# Side-chain changes in a minibinder against a Streptomyces hydrogenase maturation protease

The target is a hydrogenase maturation protease from Streptomyces, or possibly one domain of it. Its site combines a nonpolar patch (prolyl, leucyl and other hydrophobic side chains) with an acidic border. The starting binder has 79 residues and meets this surface with two helices and the loop between them.

Target sequence: MSGRVVVVGVGNPLRGDDGAGPEVVEALRGRVPDDTVLVVSDGEPARMLDLWRGADTVVVVEALHTRSARAGELHTLTPDEAGGHARGTASTHAFGLGECLALAEALDQLPPRLVVHAVEVADVELGAGLSEAVRTALPELIDRAATSVRQASD

Starting binder: MKSKKERKIERFFRKQRRVAPKVFRIFFKLLKRVADGKDIVYRGREYPPSPEYIIPFALRVFRKVFEVFYEKFEKILAQ

Predicted starting complex, target first:
């Protein structure tokens, strides 16, 4: 039985590379099935839980700061991996995706399928736009997200 | 000897105890942003790290957690 697919672009479009998630969401319009829910979120846990309530598949796209800070590097992560990756990261959000996923797991509110597509970033300055490294990675990030949506729709 | 419903209620409460550390981690991260002087991003807007923005955020998290908790509890009571 085919279920509802939600794509959440997590980030702040006004803060440099933190706009990567929202940018992917915009690029997916017209490239995924019409019944796919495409939304942008700042990652706040109560809203995230609301956004994916009842969803069969959730695709999260976000900017990720790691200690290595290799801007433009792409990751495709499970909820457990995303939780581990979020440890020690700096973020412009009030909290990272990992805390939201851990809360959702504890509440038994994770959807049956959830995947995170992340791009590593270094610059989240207000008004900066996407760095060249992230902009170069963006086509593949979009493709990964679209592929996840198409696979869930089958 | 406890009834079947009482045992279900006990298991439910025991299971929900794992939620509190996750909520506290969220609040401690918010408080760290205040200590670091970093803005709070809420609904795509940036706000100073002050109680008038942090408290509503925290209350939304508490409300959501309680709503989920209560929905599950109602299902147990209906059995």
């Amino acid at each position: 039985m085919s279920g509802r697919v939600v794509v959440v672009g997590v980030g702040n479009p006004l803060r440099g590379d933190d706009g990567a998630g929202p940018e992917v969401v915009e690029a997916l319009r017209g490239r995924v099935p019409d019944d796919t829910v495409l939304v942008v979120s700042d990652g706040e846990p109560a809203r995230m839980l609301d956004l994916w309530r009842g969803a069969d598949t959730v695709v999260v796209v976000e900017a990720l700061h790691t200690r290595s800070a290799r801007a433009g590097e792409l990751h495709t992560l499970t909820p457990d991996e995303a939780g581990g990756h979020a440890r020690g990261t700096a973020s412009t959000h009030a909290f990272g995706l990992g805390e939201c996923l851990a809360l959702a797991e504890a509440l038994d509110q994770l959807p049956p399928r959830l995947v995170v597509h992340a791009v590593e970033v270094a610059d989240v300055e207000l008004g900066a736009g996407l760095s060249e490294a992230v902009r170069t990675a963006l086509p593949e990030l979009i493709d990964r997200a679209a592929t996840s949506v198409r696979q869930a729709s089958d | 000897m406890k009834s079947k419903k009482e045992r279900k209620i006990e298991r439910f409460f025991r299971k929900q105890r794992r939620v509190a550390p996750k909520v506290f981690r969220i609040f401690f991260k918010l408080l760290k942003r205040v200590a670091d002087g970093k803005d709070i991003v809420y609904r795509g807007r940036e706000y100073p790290p002050s109680p008038e923005y942090i408290i509503p955020f925290a209350l939304r998290v508490f409300r959501k957690v309680f709503e989920v908790f209560y929905e599950k509890f109602e299902k147990i009571l209906a059995q």

All structures and effects described here come from computed predictions of the interface, not from measurement. Each candidate is compared with the parent, the best design up to that point.

## The helix faces

Candidate 1 carries K72->N in helix 2, and predicted binding is essentially unchanged. Asparagine keeps the lysine's hydrogen bond to the backbone of target L107 but loses the salt bridge to target D108. That charge pair appears dispensable here, although binder R18 also rearranges its contacts. The parent is retained.

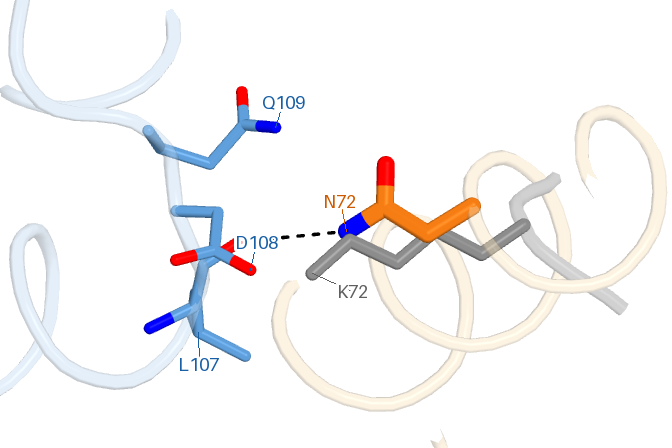
K72->N beside target L107, D108 and Q109, with the old side chain gray, the new one orange and target residues blue. Dashes in these pictures mark polar contacts in a single prediction; some don't hold up in repeat predictions, and the text doesn't count them.

Candidate 2 combines K29->F, D39->N, F57->L and V61->K and underperforms severely in silico. No reliable binding arrangement emerges. In the parent, K29 pairs with target E99, while F57 and V61 rest against target P45. Placing a charge against that proline is a plausible liability, but the mutations cannot be separated, and none is kept.

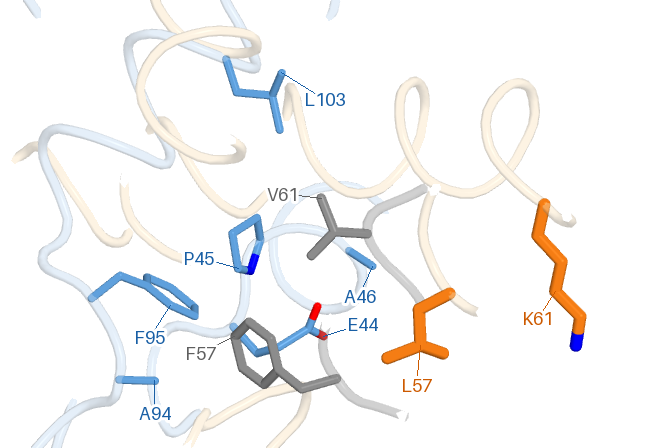
V61->K and F57->L near target E44, P45 and F95, with the variant laid onto the earlier pose.

## The connecting loop

Candidate 3, V41->S, is expected to be a stronger binder. The valine only grazes target N12, D42 and T92, and the serine grazes D42 alone. The binder also repositions: I26 gains target A102, L30 gains target P45 and E99, and R18 leaves target A106 and D108. The benefit may therefore come from reseating helix 1. This candidate becomes the parent.

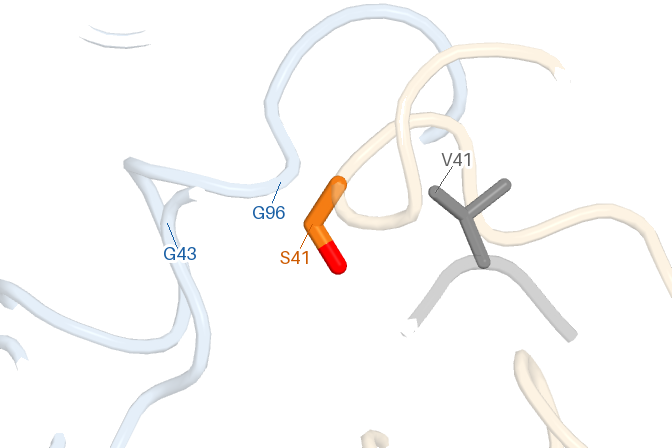
V41->S near target G43 and G96, with the old binder laid onto the new pose.

With I40->R, candidate 4 improves predicted binding. The isoleucine has no persistent partner. Arginine reaches target V10, G11, D42 and F95, forms salt bridges with target D18 and E62, and hydrogen-bonds to the backbone of target A63. Its long stem and positive tip seem well matched to a pocket that is partly nonpolar and partly acidic. R40 is carried forward.

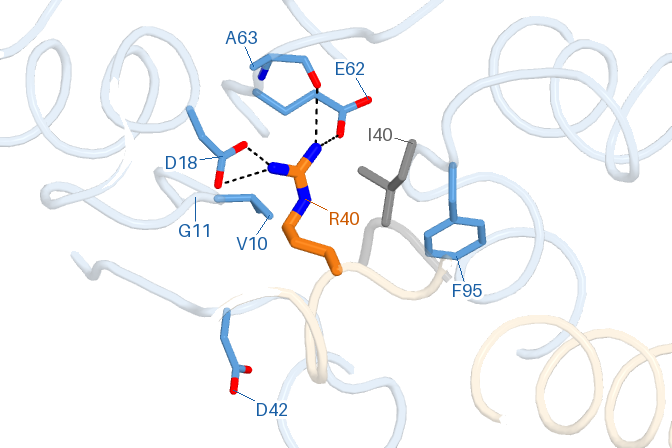
I40->R among target V10, G11, D18, D42, E62, A63 and F95.

Candidate 5 introduces L30->F, D39->V, R40->G and V65->A, and predicted binding falls sharply. Glycine gives up all of the arginine's pocket contacts. In a shifted pose, F30 meets target F95 instead of P45 and E99, V39 meets target A94, and A65 remains on target L107. The emptied pocket is the likeliest cause, though it is not tested alone. The parent stands.

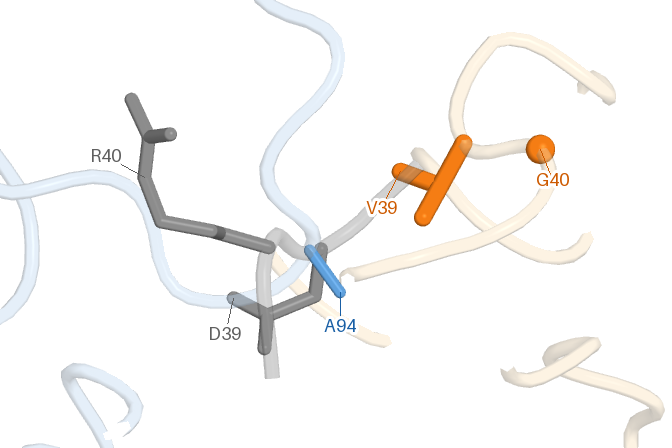
R40->G and D39->V near target A94, with the old binder laid onto the new pose.

## Helix contacts around target E99 to Q109

Candidate 6 (K15->M, R33->E, V61->A and V68->I) is expected to be a much weaker binder. Binder positions 15 and 33 lose their salt bridges to target D108 and E99, respectively, and the new glutamate brings negative charge toward an acidic surface. A61 and I68 keep their predecessors' partners, but the pose moves and I26 and L30 lose packing. Poorer charge matching probably contributes, and the set is dropped.

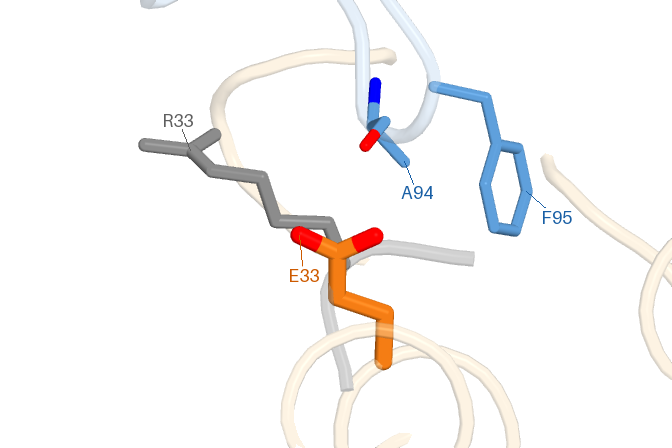
R33->E near target A94 and F95, with the old binder laid onto the new pose.

K15->Y alone, in candidate 7, reduces predicted binding. The lysine pairs with target D108, whereas the uncharged ring merely brushes target L107. Binder K72 also loses its hold on target L107 and D108. This suggests that a positive charge at position 15 helps secure this edge of the interface, and the lysine stays.

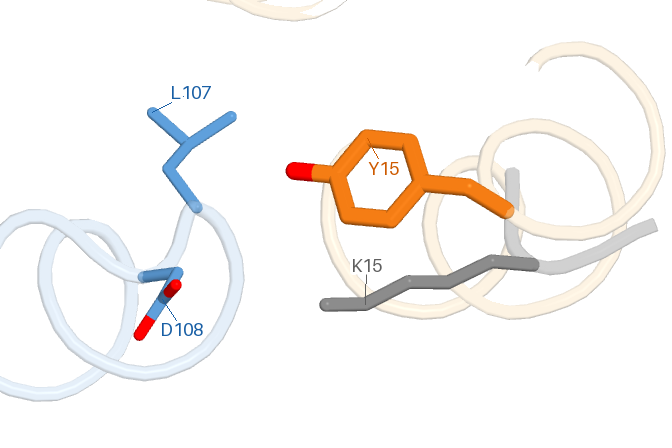
K15->Y beside target L107 and D108.

Candidate 8 pairs K15->R with Y42->S and performs about as well as the parent in silico. Arginine preserves the salt bridge to target D108, consistent with charge mattering more than the exact side chain. Neither loop residue at position 42 engages the target steadily. Binder R40 loses its hydrogen bond to target A63 without evident cost. Neither mutation is adopted.

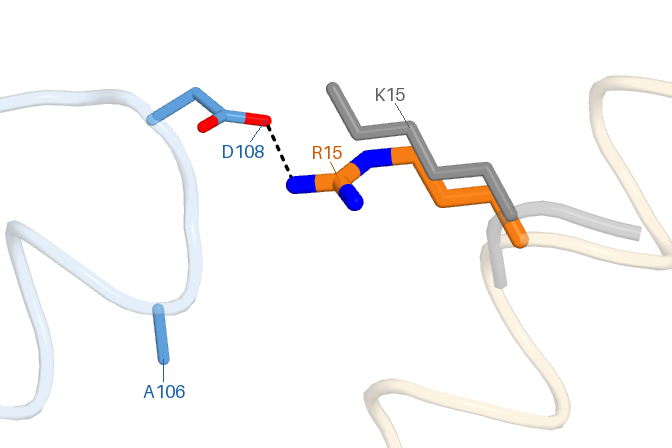
K15->R beside target A106 and D108.

For candidate 9, V68->K in helix 2, predicted binding is greatly reduced. Valine packs against target L107 and Q109. Lysine hydrogen-bonds to Q109 but leaves L107 and brings its charge close to target R53. Repulsion and lost nonpolar contact apparently outweigh the new bond, so added positive charge is not useful everywhere on this target. V68 is retained.

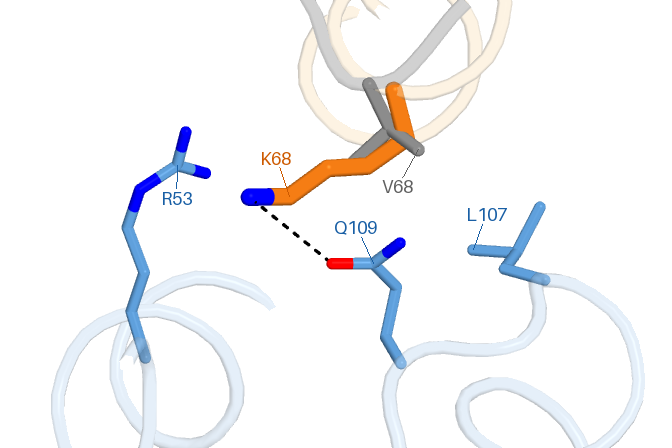
V68->K among target R53, L107 and Q109.

Candidate 10 contains K15->R, L30->K, K38->I and V65->A and underperforms in silico. Here R15 does not maintain the bridge to target D108. K30 keeps contact with target P45 but not E99, and puts a charge where leucine offers a nonpolar surface. I38 loses a marginal contact with target S91, and A65 still touches target L107. No single cause is isolated, and the parent is kept.

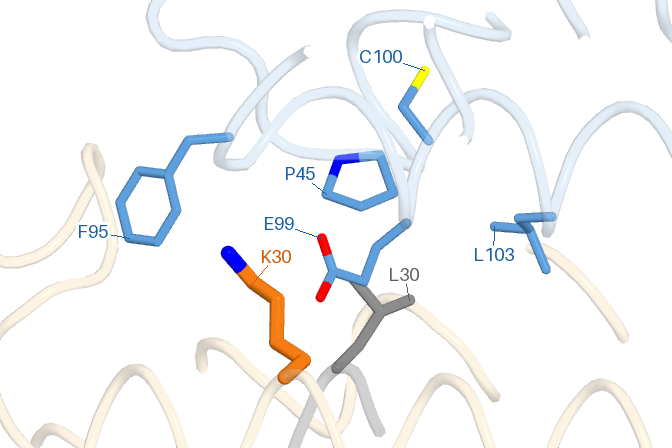
L30->K near target P45, F95, E99, C100 and L103.

## Loop margins and the helical surface

D39->L and R43->A together leave predicted binding about the same in candidate 11. Leucine, like the aspartate, only skims target F95. Alanine contacts target R15 where the arginine has no stable partner, while binder S41 leaves target E44 and R40 loses its bond to target A63. These loop positions seem tolerant, but the mutations are not carried forward.

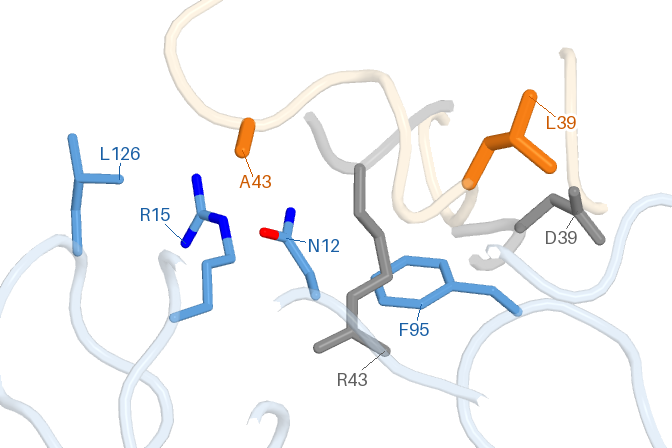
R43->A and D39->L near target N12, R15, F95 and L126, with the old binder laid onto the new pose.

Candidate 12, with V23->K, K29->Q, K38->S and D39->T, fares far worse in silico. Its placement on the target is too uncertain to assign contacts. All the replaced residues touch the target only lightly in the parent, but V23 faces the nonpolar target residues L103, A106 and L107, where lysine could be hard to accommodate. That explanation is tentative, and the candidate is set aside.

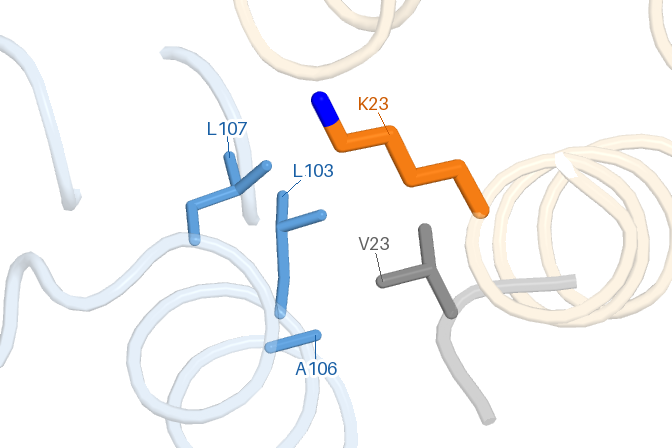
V23->K beside target L103, A106 and L107.

Candidate 13 joins K15->Y to K64->E and shows a large drop in predicted binding. Y15 again lacks the bridge to target D108. K64 lies over target A46 and L49 and pairs with target D50; glutamate pairs with target R53 instead, but faces the like charge of D50 and leaves L49. The pose shifts, and binder R40 loses its bridges to target D18 and E62. Since K15->Y alone costs less, the charge reversal probably adds to the damage. Both lysines stay.

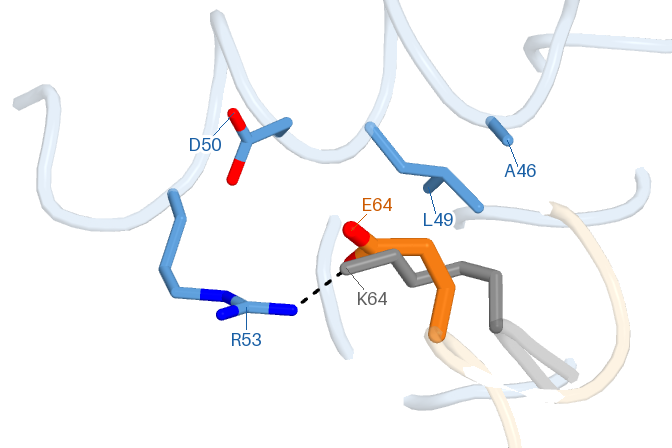
K64->E among target A46, L49, D50 and R53.

## The surface around target P45

Candidate 14 carries E46->V and F57->R and outperforms the parent in silico. Loop position 46 has no lasting target contact before or after, and R57 gives up the phenylalanine's packing against target E44 and P45. The contacts do not explain the gain. A more positive binder may suit the acidic target at longer range, but neither mutation is tested alone. Both enter the parent.

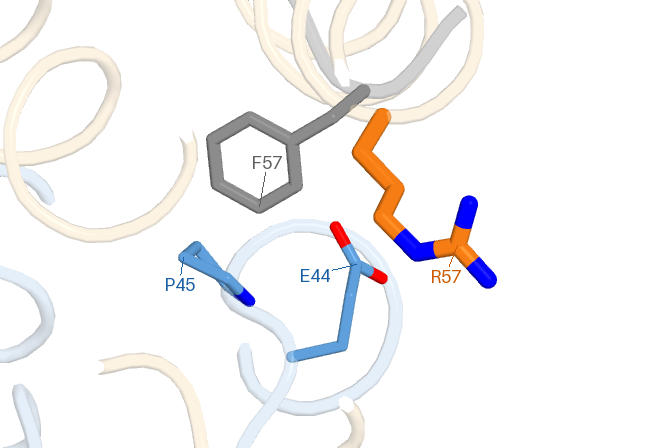
F57->R near target E44 and P45.

Predicted binding improves with R18->K, K29->L, R43->S and V61->L in candidate 15. Position 18 stays clear of the target. L29 gives up contact with target E99 but removes a positive charge near target R87. S43 packs against target F95, replacing the arginine's glancing contacts, and L61 presents a larger nonpolar group to target P45. Binder R60 also gains a bridge to target E44, and V68 gains packing on target L107. The credit cannot be divided, and the whole set is carried forward.

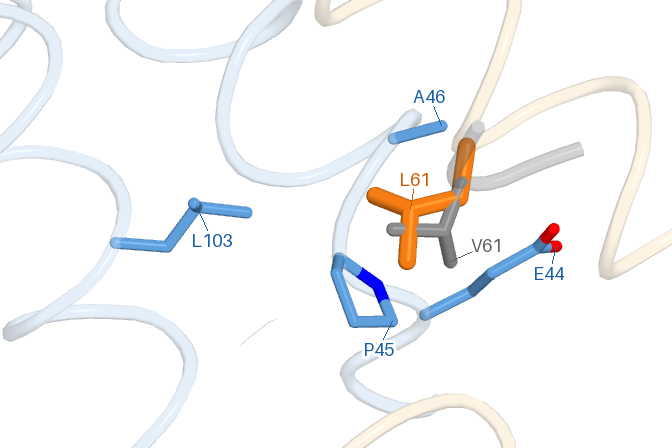
V61->L near target E44, P45, A46 and L103.

## The loop and flanking charge pairs

Candidate 16 makes Y42->S alone, with no appreciable change in predicted binding. Neither side chain has a consistent target partner, although neighboring binder S41 gains a hydrogen bond to target D42. As in candidate 8, the aromatic ring seems to contribute little to the interface. The parent keeps its tyrosine.

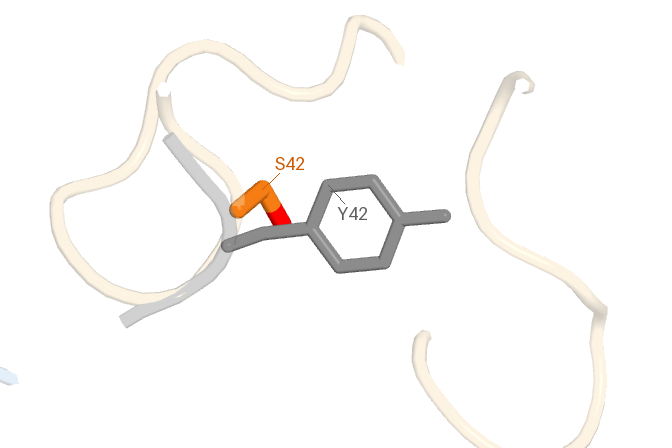
Y42->S, with no target residue close enough to be drawn.

Candidate 17 combines R40->Y, S41->E, R60->Q and E71->K and is expected to bind far more weakly. It yields no dependable model of the complex. The mutations remove the side chains that pair with target D18, E62, E44 and R53. Judging from the parent, they would also put glutamate beside target D42 and lysine beside target R53. Accumulated charge mismatch is a reasonable explanation, and none is retained.

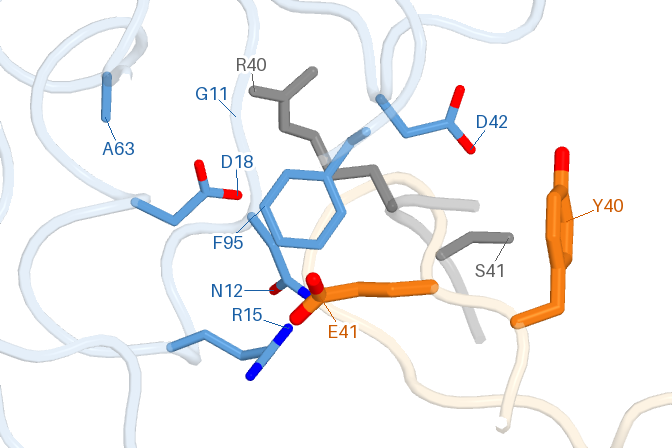
R40->Y and S41->E near target D18, D42 and F95, with the variant laid onto the earlier pose.

Candidate 18 (K22->E, R33->F, S41->M and E71->F) underperforms by a wide margin in silico. R33 bonds to the backbone of target A94, lies against target F95 and G96, and pairs with target E99; phenylalanine replaces none of this. M41 leaves target D42, and F71 cannot pair with target R53. As the binder shifts, position 22 moves from target A106 to A102 and L103. The lost polar contacts probably matter collectively, and the parent is unchanged.

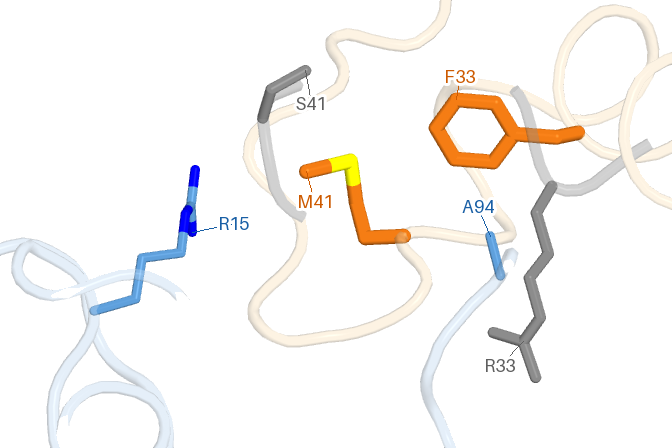
R33->F and S41->M near target R15 and A94, with the old binder laid onto the new pose.

## What the target favors

The best design is candidate 15, which carries R18->K, K29->L, I40->R, V41->S, R43->S, E46->V, F57->R and V61->L. It is predicted to bind much better than the starting design, with a confidently modelled interface.

Final binder: MKSKKERKIERFFRKQRKVAPKVFRIFFLLLKRVADGKDRSYSGRVYPPSPEYIIPRALRLFRKVFEVFYEKFEKILAQ

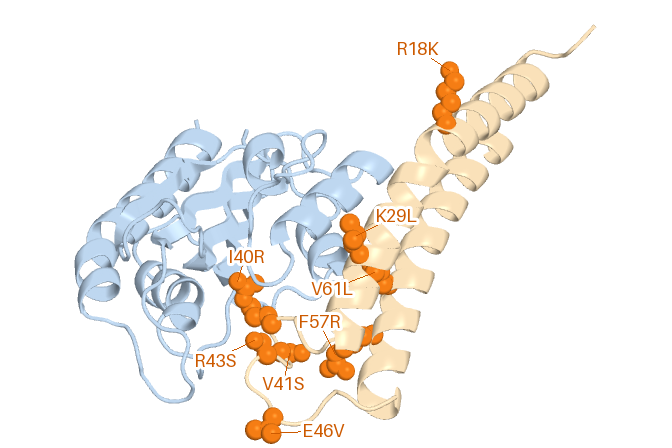
The final complex, with the target pale blue, the binder pale orange and side chains that differ from the start as orange spheres.

The predictions favor arginine at binder position 40, reaching the pocket at target D18 and E62, with a small serine beside it at 41. These are the gains traced to single mutations. Along the helices, binder V23, I26, L30, L61, V65 and V68 provide nonpolar cover for target P45, L103, A106 and L107.

Around that center, the favored charges are specific to each position. Binder 15, 33, 60 and 64 are positive, opposite target D108, E99, E44 and D50, while binder E71 faces target R53. Apart from position 15, the evidence for these pairs comes from combined mutations. Binder Y42 and K72 each tolerate a smaller polar replacement.

The predictions argue against removing R40, losing the charge at 15, or placing lysine at 68 near target R53. Less directly, they disfavor lysine at nonpolar positions 23, 30 and 61, and glutamate at 33, 41 or 64, where the target already supplies negative charge.